# Side-chain substitutions in a minibinder against a histidine phosphatase family protein

## The starting design

The target is a histidine phosphatase family protein from an Acidimicrobiales bacterium, and the binder is an 89-residue minibinder. Every structure and every effect on binding described here is computed rather than measured.

Target sequence: MPTPAEPPPSIHLIRHAQAGSRARWDGDDELRPLSERGARQAELIATALAPAGIDEVWTSRYVRCRQTVEPLGAALDVQVHDHATLAEGGWGTDALDALLAAVAEGRTVAACSHGDVLPSLVAAAVRRGATLVGPPAPKKGGRYTCTVVDGQIGRIIGYPPPDRDD

Starting binder sequence: QRRFSDHQIDNGLAFAMLLFQDDDDDDDDDAFAAFFGGFGPGDPPFPLTIESIERMLDRLRRSPNSPQNSFTIAVLEDILEERRRAERQ

Predicted starting complex, target first:
């Protein structure tokens, strides 16, 4: 049972699951899909987050990100929406501001992005006063839960990829 | 006049924070951690305090010189000064 000073999380940040080998991929990198392990991770992420009260699922346009959260979108019976701020090379501060705006409108959002955007987003939140419990960047398939208090992230809790034993 | 934009500060801080993370993923966005050889395990520097910033600076100043390390040090120095200034008020 949560205490009065610790609201339930309103933001869930997900780094795309394990993707296929970059060295063996000949096509456009945006189209590089999840590996078999990555697809299993996506299913486990959906199971973990299905009870979290998520209203919206956002993703980078990159196929590996969309594939990571499509099982979640199906479990929640919601569409998975592309959000430009989550694309690789994007500004973590811009993604953070977009997420906070959605929470201010009463929404709980899961957002899937990349190994460059998410650490920058977390760093922006920490610089604004958030407390981070966990690693400073998520591994592929890892995620964070974030509370929002008075329009800013208060507490960020990191979770390892769902198929890790530790 | 400000030395760095908010985006540069956030990216520099993100890089500094990554230096405290073990990384065993070798086929994606891990170039920064692999390049710097990873720092040993330890408690994450969170919440972001004067002490934690000083620990990050100490480790970076002991590392091999590089343009990325020099940039990251400069960013952390700016954050540290801002925090020390806030404490004096």
């Amino acid at each position: 049972m949560p205490t009065p000073a610790e609201p339930p999380p309103s933001i869930h940040l997900i780094r795309h699951a394990q993707a296929g080998s970059r060295a063996r991929w000949d096509g456009d990198d945006e189209l590089r899909p999840l590996s078999e392990r990555g697809a299993r991770q996506a299913e486990l992420i959906a199971t973990a987050l299905a009870p979290a009260g998520i209203d919206e699922v956002w993703t980078s346009r990159y196929v590996r990100c969309r594939q990571t959260v499509e099982p979640l979108g199906a479990a929640l019976d919601v569409q998975v929406h592309d959000h430009a701020t989550l694309a690789e090379g994007g500004w973590g501060t811009d993604a953070l501001d977009a997420l906070l705006a959605a929470v201010a409108e009463g929404r709980t959002v899961a957002a899937c992005s990349h190994g460059d955007v998410l650490p920058s987003l977390v760093a922006a939140a920490v610089r604004r006063g958030a407390t981070l419990v966990g690693p400073p960047a998520p591994k592929k398939g890892g995620r964070y839960t974030c509370t929002v208090v008075d329009g800013q992230i208060g507490r960020i809790i990191g979770y390892p990829p769902p198929d890790r034993d530790d | 006049q400000r030395r760095f934009s908010d985006h540069q500060i956030d990216n520099g801080l993100a890089f500094a924070m990554l230096l405290f993370q073990d990384d065993d993923d070798d086929d994606d966005d891990d170039a920064f951690a692999a390049f710097f050889g990873g720092f040993g395990p330890g408690d994450p520097p969170f919440p972001l305090t004067i002490e934690s910033i000083e620990r990050m600076l100490d480790r970076l100043r002991r590392s091999p010189n590089s343009p990325q390390n020099s940039f990251t040090i400069a960013v952390l120095e700016d954050i540290l000064e801002e925090r020390r200034r806030a404490e004096r008020q």

The binder's first helix lies against the target helix spanning Pro119 to Arg127. Binder Asp6 and Asp10 form salt bridges with target Arg127, while Ile9 and Leu13 pack against it. Binder Asn11 hydrogen-bonds to target Ser120, and Met17 rests on Ala123 and Pro136. A binder loop adds Phe46 and Leu48 beside target Val126, and the third helix reaches Arg127 through Ile79 and Arg83. This design is the first running best.

## Candidate 1: p.Gln21Val/p.Arg83Ile

Binder loop residue Gln21 packs against target Pro136 and Ala137 and hydrogen-bonds to the Ala137 backbone. Binder Arg83 bonds to the backbone of target Arg127. Replacing them with valine and isoleucine is predicted to disfavor binding strongly.

No reliable pose emerges. Neither new side chain can form hydrogen bonds, which may explain the loss, although their effects cannot be separated. The starting design stays.

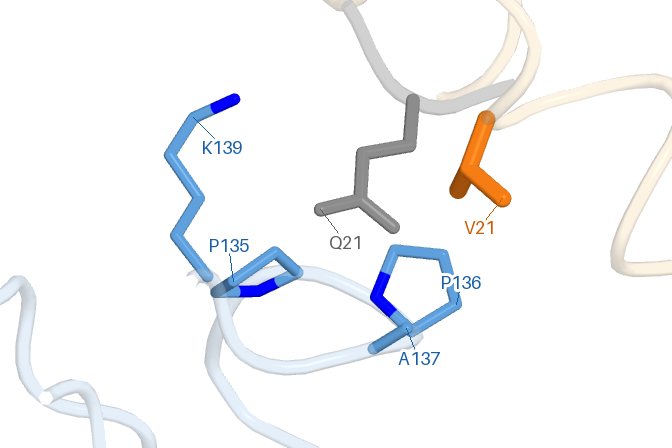
p.Gln21Val, overlaid on the earlier pose near Pro135, Pro136, Ala137 and Lys139, with the old side chain gray, the new one orange and target residues blue. Only one of the repeated predictions is pictured each time, with dashes for its possible hydrogen bonds; the discussion ignores those that don't recur across predictions.

## Candidate 2: p.Leu13Phe/p.Phe46Ala

Binder Leu13 sits against target Ala123 and Arg127, while Phe46 covers Val126, Leu132 and Pro136. The p.Leu13Phe/p.Phe46Ala variant is predicted to be a much weaker binder than the running best.

Its position on the target is uncertain. A ring may crowd the helix contact, alanine may leave a hydrophobic patch uncovered, or both. Neither is kept.

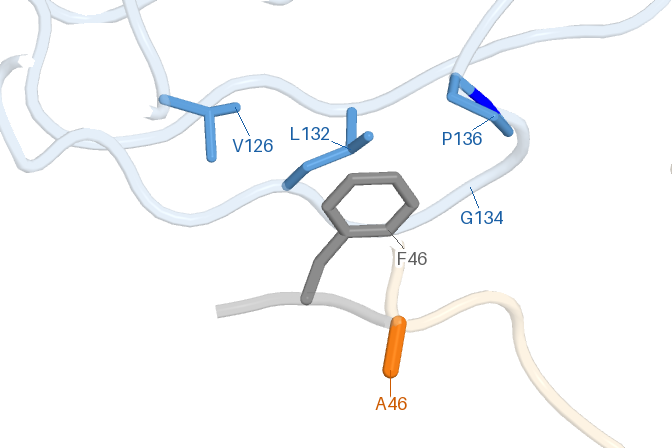
p.Phe46Ala beside target Val126, Leu132, Gly134 and Pro136.

## Candidate 3: p.Phe46Ile

Here binder Phe46, on that same patch, alone becomes isoleucine. Predicted recognition of the target is poorer than in the running best.

Again the pose is unresolved. In the starting arrangement, a shorter, branched side chain may not span the patch as the ring does. Phenylalanine remains.

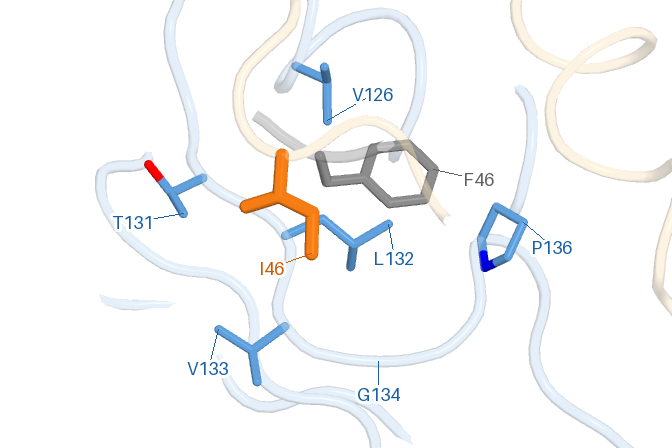
p.Phe46Ile near target Val126, Leu132, Val133 and Pro136.

## Candidate 4: p.Leu18Ala/p.Leu19Gly

Binder Leu18, in the first helix, touches target Ala137; Leu19, in the following loop, has no lasting target contact. By prediction, shrinking them to alanine and glycine leaves the binder holding the target more tightly.

The pose shifts, placing Ala18 on target Pro136, while Gly19 stays clear. Binder Phe32 gains contact with Pro136, Pro45 meets Val133, and Asp24 forms a backbone hydrogen bond with Lys140, although Phe46 leaves Val126. Less bulk at the helix end plausibly permits a better seating. Both substitutions enter the running best.

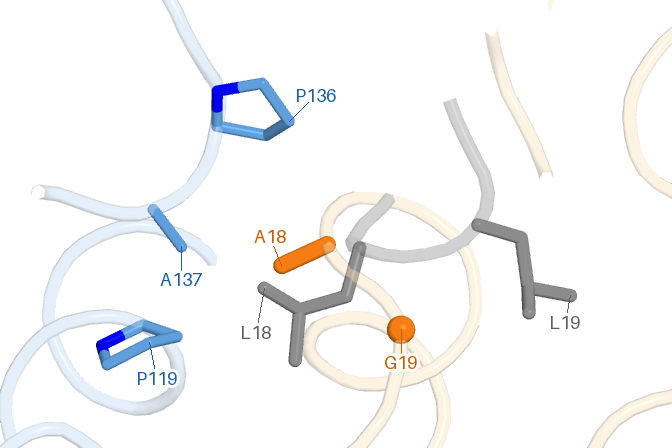
p.Leu18Ala/p.Leu19Gly near target Pro119, Pro136 and Ala137.

## Candidate 5: p.His7Lys/p.Phe46Ile

Binder His7, in the first helix, packs against target Trp91 and Thr93. Phe46 now rests on target Leu132 and shares a backbone hydrogen bond with it. The p.His7Lys/p.Phe46Ile pair is computed to disfavor binding.

Lys7 touches only Trp91, and Ile46 keeps the backbone bond without the packing. Binder Asp10 gains a bond to Thr93, but Phe32 leaves Pro136. Reduced packing may be responsible, and the pair is set aside.

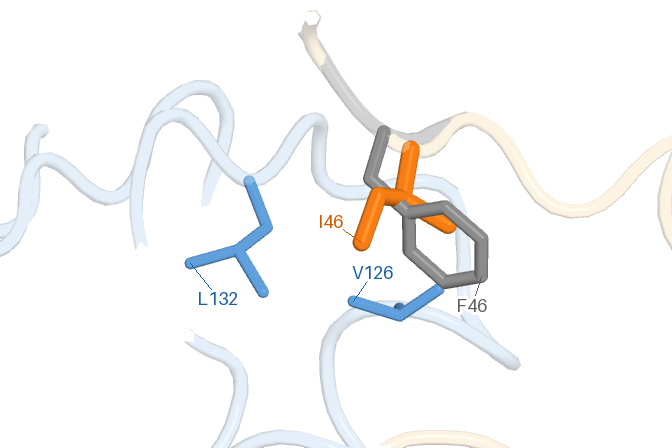
p.Phe46Ile beside target Val126 and Leu132.

## Candidate 6: p.Asp25Pro/p.Pro41Glu

Binder Asp25 hydrogen-bonds to the backbone of target Arg22, while Pro41, also in a loop, makes no steady contact. The p.Asp25Pro/p.Pro41Glu variant is predicted to differ little from the running best in binding.

Neither new residue engages the target. As the pose moves, binder Met17 gains Val126, and the Asp24 and Phe32 contacts disappear. The Asp25 bond therefore appears dispensable. The running best is unchanged.

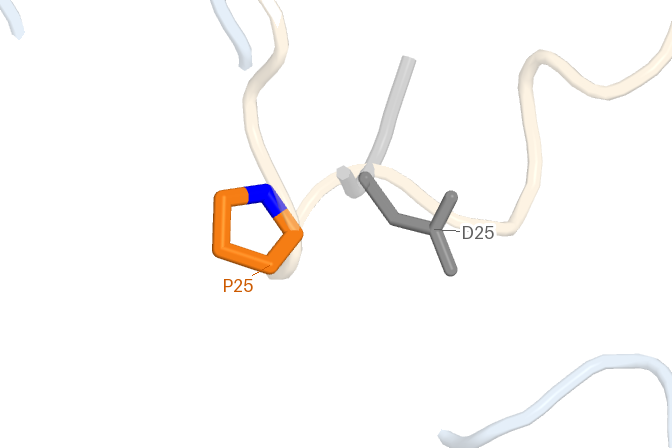
p.Asp25Pro, with the old binder overlaid on the new pose and no target residue close enough to draw.

## Candidate 7: p.Asp10Glu/p.Asp25Ser

Binder Asp10 packs against target Ala124 and pairs with Arg127; Asp25 bonds to the Arg22 backbone. In the p.Asp10Glu/p.Asp25Ser variant, modelled recognition of the target is far poorer.

Yet Glu10 keeps both interactions and adds a bond to Thr93. Ser25 grazes target Arg15 and Lys140, and binder Asp23 gains His114 and Gly115. These contacts do not explain the decline, and both aspartates are retained.

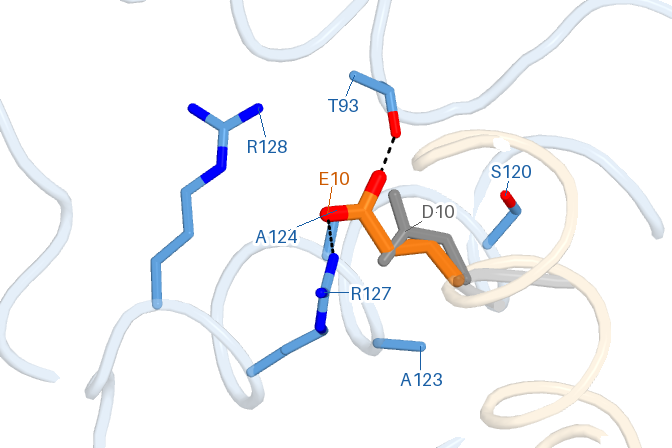
p.Asp10Glu among target Thr93, Ser120, Ala124 and Arg127.

## Candidate 8: p.Ile9His/p.Phe46Gln

Binder Ile9 leans on target Arg127, and Phe46 packs against and bonds to Leu132. Substituting histidine and glutamine is expected to leave the binder holding the target far less tightly.

No dependable pose is found. Both changes put polar groups where hydrocarbon meets the target, a likely penalty that cannot be assigned to either alone. Neither is carried forward.

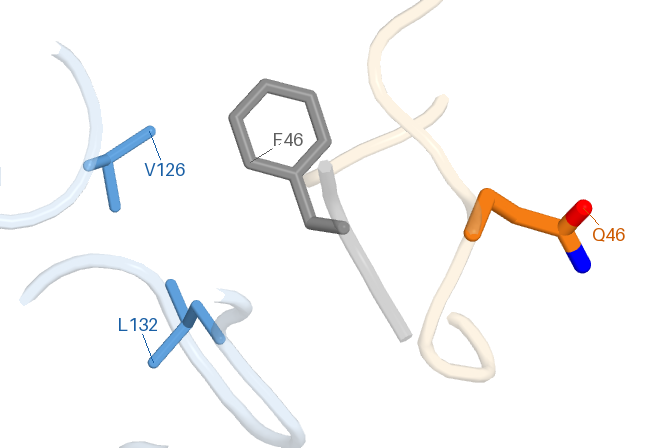
p.Phe46Gln, overlaid on the earlier pose beside target Val126 and Leu132.

## Candidate 9: p.Asp30Tyr/p.Phe39Gln

In the binder's loops, Asp30 forms a salt bridge with target Lys139, and Phe39 brushes Gly134, Pro135 and Pro136. The p.Asp30Tyr/p.Phe39Gln pair has a roughly neutral predicted influence on binding.

Both positions lose contact. In the shifted pose, binder His7 gains a hydrogen bond to Trp91, while the Asp24 and Phe32 contacts lapse. These loop interactions seem to contribute little, and the running best stands.

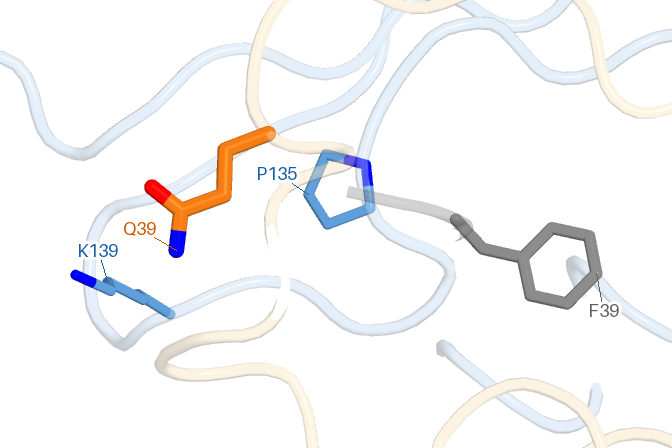
p.Phe39Gln near target Pro135 and Lys139, with the old binder overlaid on the new pose.

## Candidate 10: p.Pro47Thr

Binder loop residue Pro47 only skims Thr131, on a target strand. The p.Pro47Thr variant is predicted to be a much stronger binder than the running best.

Thr47 packs against Thr131 and the pose adjusts. Binder Phe46 regains Val126 and His7 bonds to Trp91, although Phe32 leaves Pro136. Proline restricts the backbone, whereas threonine suits extended conformations, so the loop can probably lie more comfortably along the strand. This variant becomes the running best.

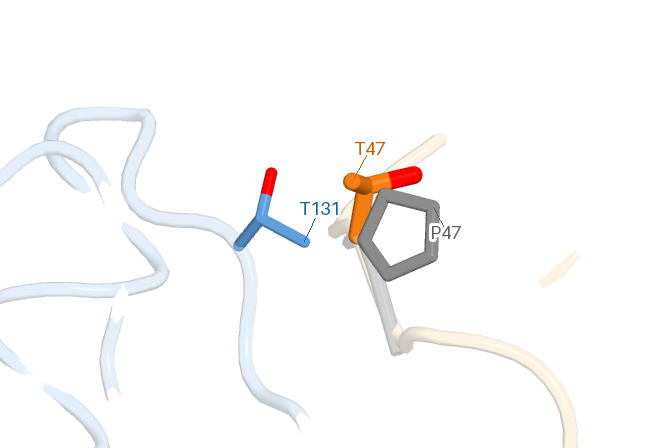
p.Pro47Thr beside target Thr131.

## Candidate 11: p.Phe39Trp/p.Phe46Ile

Binder Phe39 lightly touches target Pro135 and Pro136. Phe46 packs against Val126 and bonds to the Leu132 backbone. With p.Phe39Trp/p.Phe46Ile, computed recognition is about equal to that of the running best.

Trp39 spreads over Val133, Gly134 and Pro135. Ile46 keeps the backbone bond and trades Val126 for Leu132 and Pro136, while binder Pro45 gains Thr131. Extra packing brings no evident advantage, and the pair is not adopted.

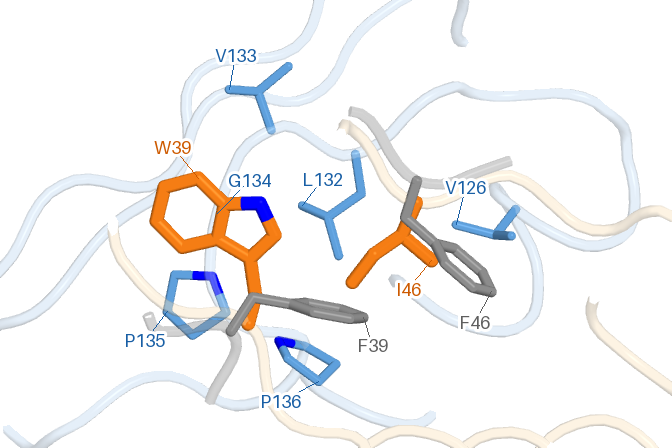
p.Phe39Trp/p.Phe46Ile near target Val126 and the stretch from Leu132 to Pro136.

## Candidate 12: p.Asp30Gly/p.Leu48Lys

Binder Asp30 now has no steady target contact, whereas loop residue Leu48 packs against target Arg127. Changing them to glycine and lysine is predicted to leave the binder far more loosely bound.

Gly30 makes no contact, and Lys48 lies against Gly129 in a shifted pose. Some packing is gained elsewhere, but binder His7 loses its bond to Trp91, Arg83 its bond to Arg127, and Phe46 its contact with Val126. A positive charge beside Arg127 is the likelier cause, though glycine could also loosen its loop. Both are discarded.

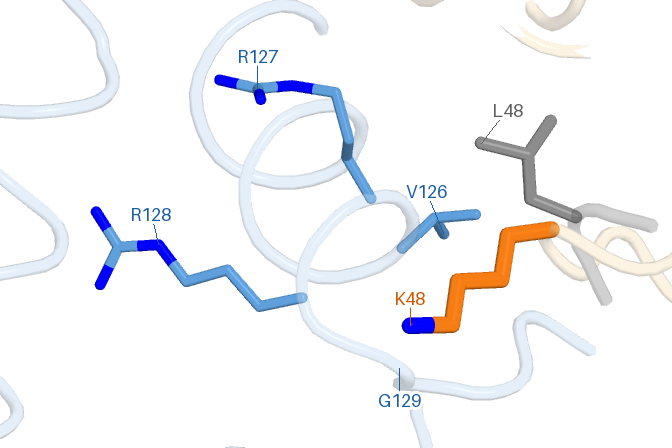
p.Leu48Lys beside target Val126, Arg127, Arg128 and Gly129.

## Candidate 13: p.Phe46Ile/p.Ala86Arg

Binder Phe46 contacts target Val126 and Leu132, while Ala86, in the third helix, has no stable target partner. The p.Phe46Ile/p.Ala86Arg pair is modelled as essentially neutral for binding.

Arg86 finds no partner either. With a change of pose, Ile46 packs against Leu132 and keeps the backbone bond, and binder Phe39 meets Gly134 and Pro135. One hydrophobic contact apparently replaces another. The running best holds.

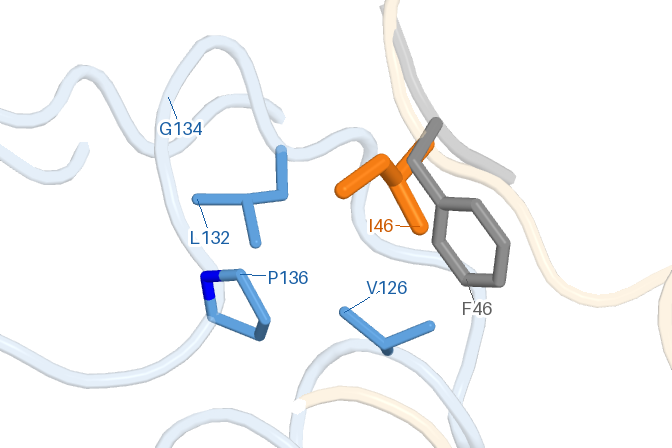
p.Phe46Ile near target Val126, Leu132, Gly134 and Pro136.

## Candidate 14: p.Met17Trp/p.Pro45Met

Binder Met17 fits among target Ala123, Val126 and Pro136, and loop residue Pro45 rests on Val133. The p.Met17Trp/p.Pro45Met variant is expected to bind much more weakly than the running best.

Both keep their partners, with Trp17 adding Val122 and Met45 adding Thr131. The pose moves, and binder Asp22 and Asp23 reach target Arg15, His16 and Arg64. Added contacts do not account for a loss, but the bulkier residues may displace the binder from a better fit. Neither is retained.

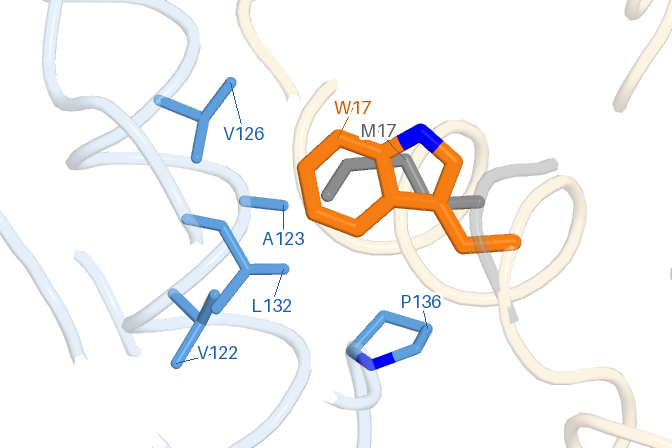
p.Met17Trp among target Val122, Ala123, Val126, Leu132 and Pro136.

## Candidate 15: p.Gln21Tyr

Binder Gln21 no longer touches the target consistently in the running best. With tyrosine there, predicted recognition is about the same.

The pose shifts, but Tyr21 also stays unengaged, so this position seems to matter little in the present arrangement. Glutamine remains.

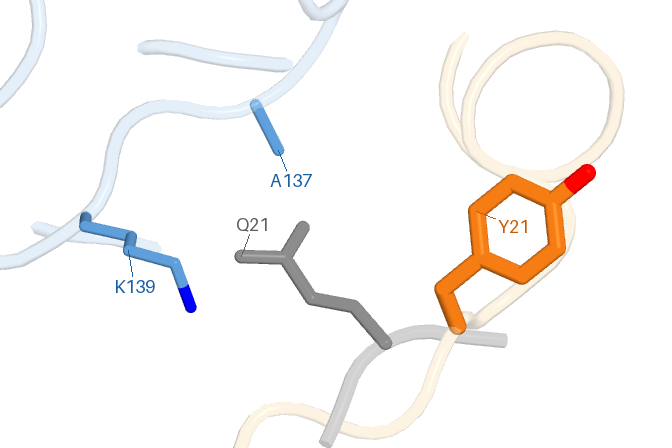
p.Gln21Tyr near target Ala137 and Lys139.

## Candidate 16: p.Phe46Ile

Binder Phe46, packed on target Val126 and backbone-bonded to Leu132, becomes isoleucine with no accompanying change. By prediction, this leaves the binder holding the target about as tightly.

Ile46 preserves the bond and packs against Leu132. In the adjusted pose, binder Phe39 meets Gly134 and Asp23 approaches the like-charged Glu88. The substitution that is unfavorable in the starting design is tolerated here, perhaps because the loop is now better anchored. Phe46 stays.

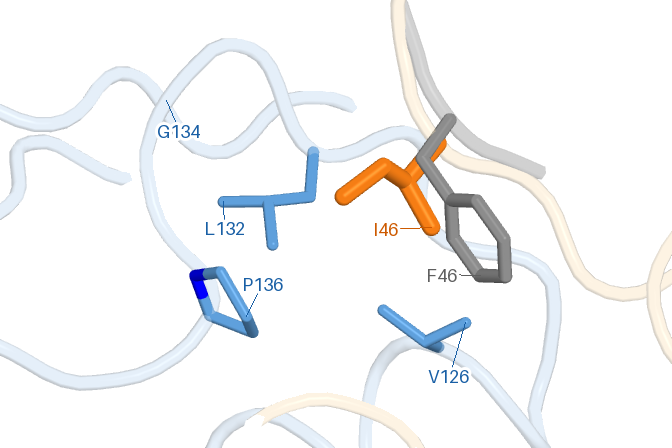
p.Phe46Ile beside target Val126, Leu132, Gly134 and Pro136.

## Candidate 17: p.Pro45Phe

Binder Pro45 rests on Val133 of the target strand. Phenylalanine at this position is predicted to disfavor binding.

Phe45 touches both Thr131 and Val133, and the pose moves, bringing binder Asp22 into a salt bridge with Arg15 but also near the negative Glu88. As with methionine, a larger residue accompanies a shifted, less favorable pose, suggesting that compact proline seats the loop better. Proline is kept.

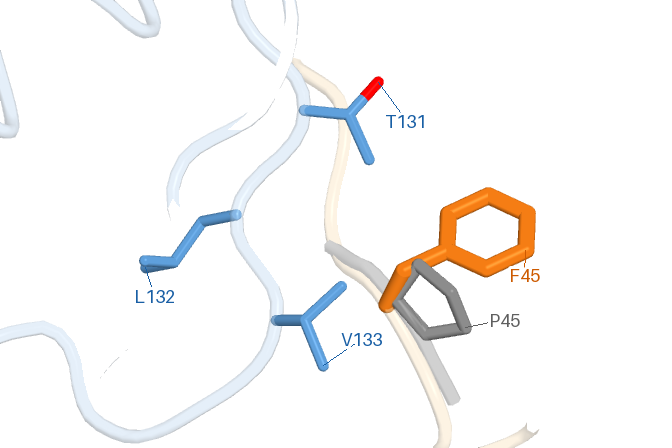
p.Pro45Phe beside target Thr131, Leu132 and Val133.

## What the target wants from a binder

The best design overall is candidate 10, carrying p.Leu18Ala/p.Leu19Gly/p.Pro47Thr. It has a confidently modelled interface and is predicted to bind far better than the start.

Final binder sequence: QRRFSDHQIDNGLAFAMAGFQDDDDDDDDDAFAAFFGGFGPGDPPFTLTIESIERMLDRLRRSPNSPQNSFTIAVLEDILEERRRAERQ

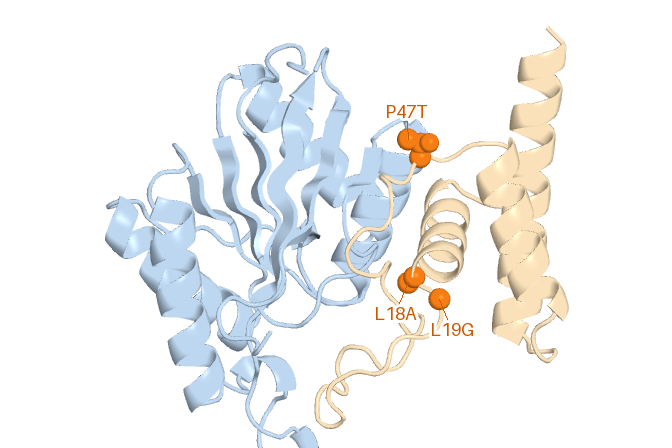
The final complex, with the target pale blue, the binder pale orange and side chains that differ from the start as orange spheres.

The predictions favor a binder that surrounds target Arg127. Binder Asp6 and Asp10 complement its charge, Ile9, Leu13 and Leu48 pack against it, and Arg83 bonds to its backbone. Along the first helix, His7 and Asn11 supply hydrogen bonds to target Trp91 and Ser120, flexible Met17 covers Ala123, Val126 and Pro136, and small Ala14 and Ala18, followed by Gly19, suit the approach to Pro119 and Pro136. Binder Asp27 and Asp28 add salt bridges to target Lys140 and Arg22.

Along the target strand from Thr131 to Val133, the predictions favor compact proline at binder position 45, phenylalanine at 46 with its backbone bonded to Leu132, and threonine at 47, the clearest single gain. Isoleucine serves at 46 in the final setting.

They argue against bulk at position 45 and, less certainly because the changes come in pairs, against large rings at 13 or 17, a longer acid at 10, alanine or glutamine at 46, and polar or positive replacements for the hydrophobic residues around target Arg127.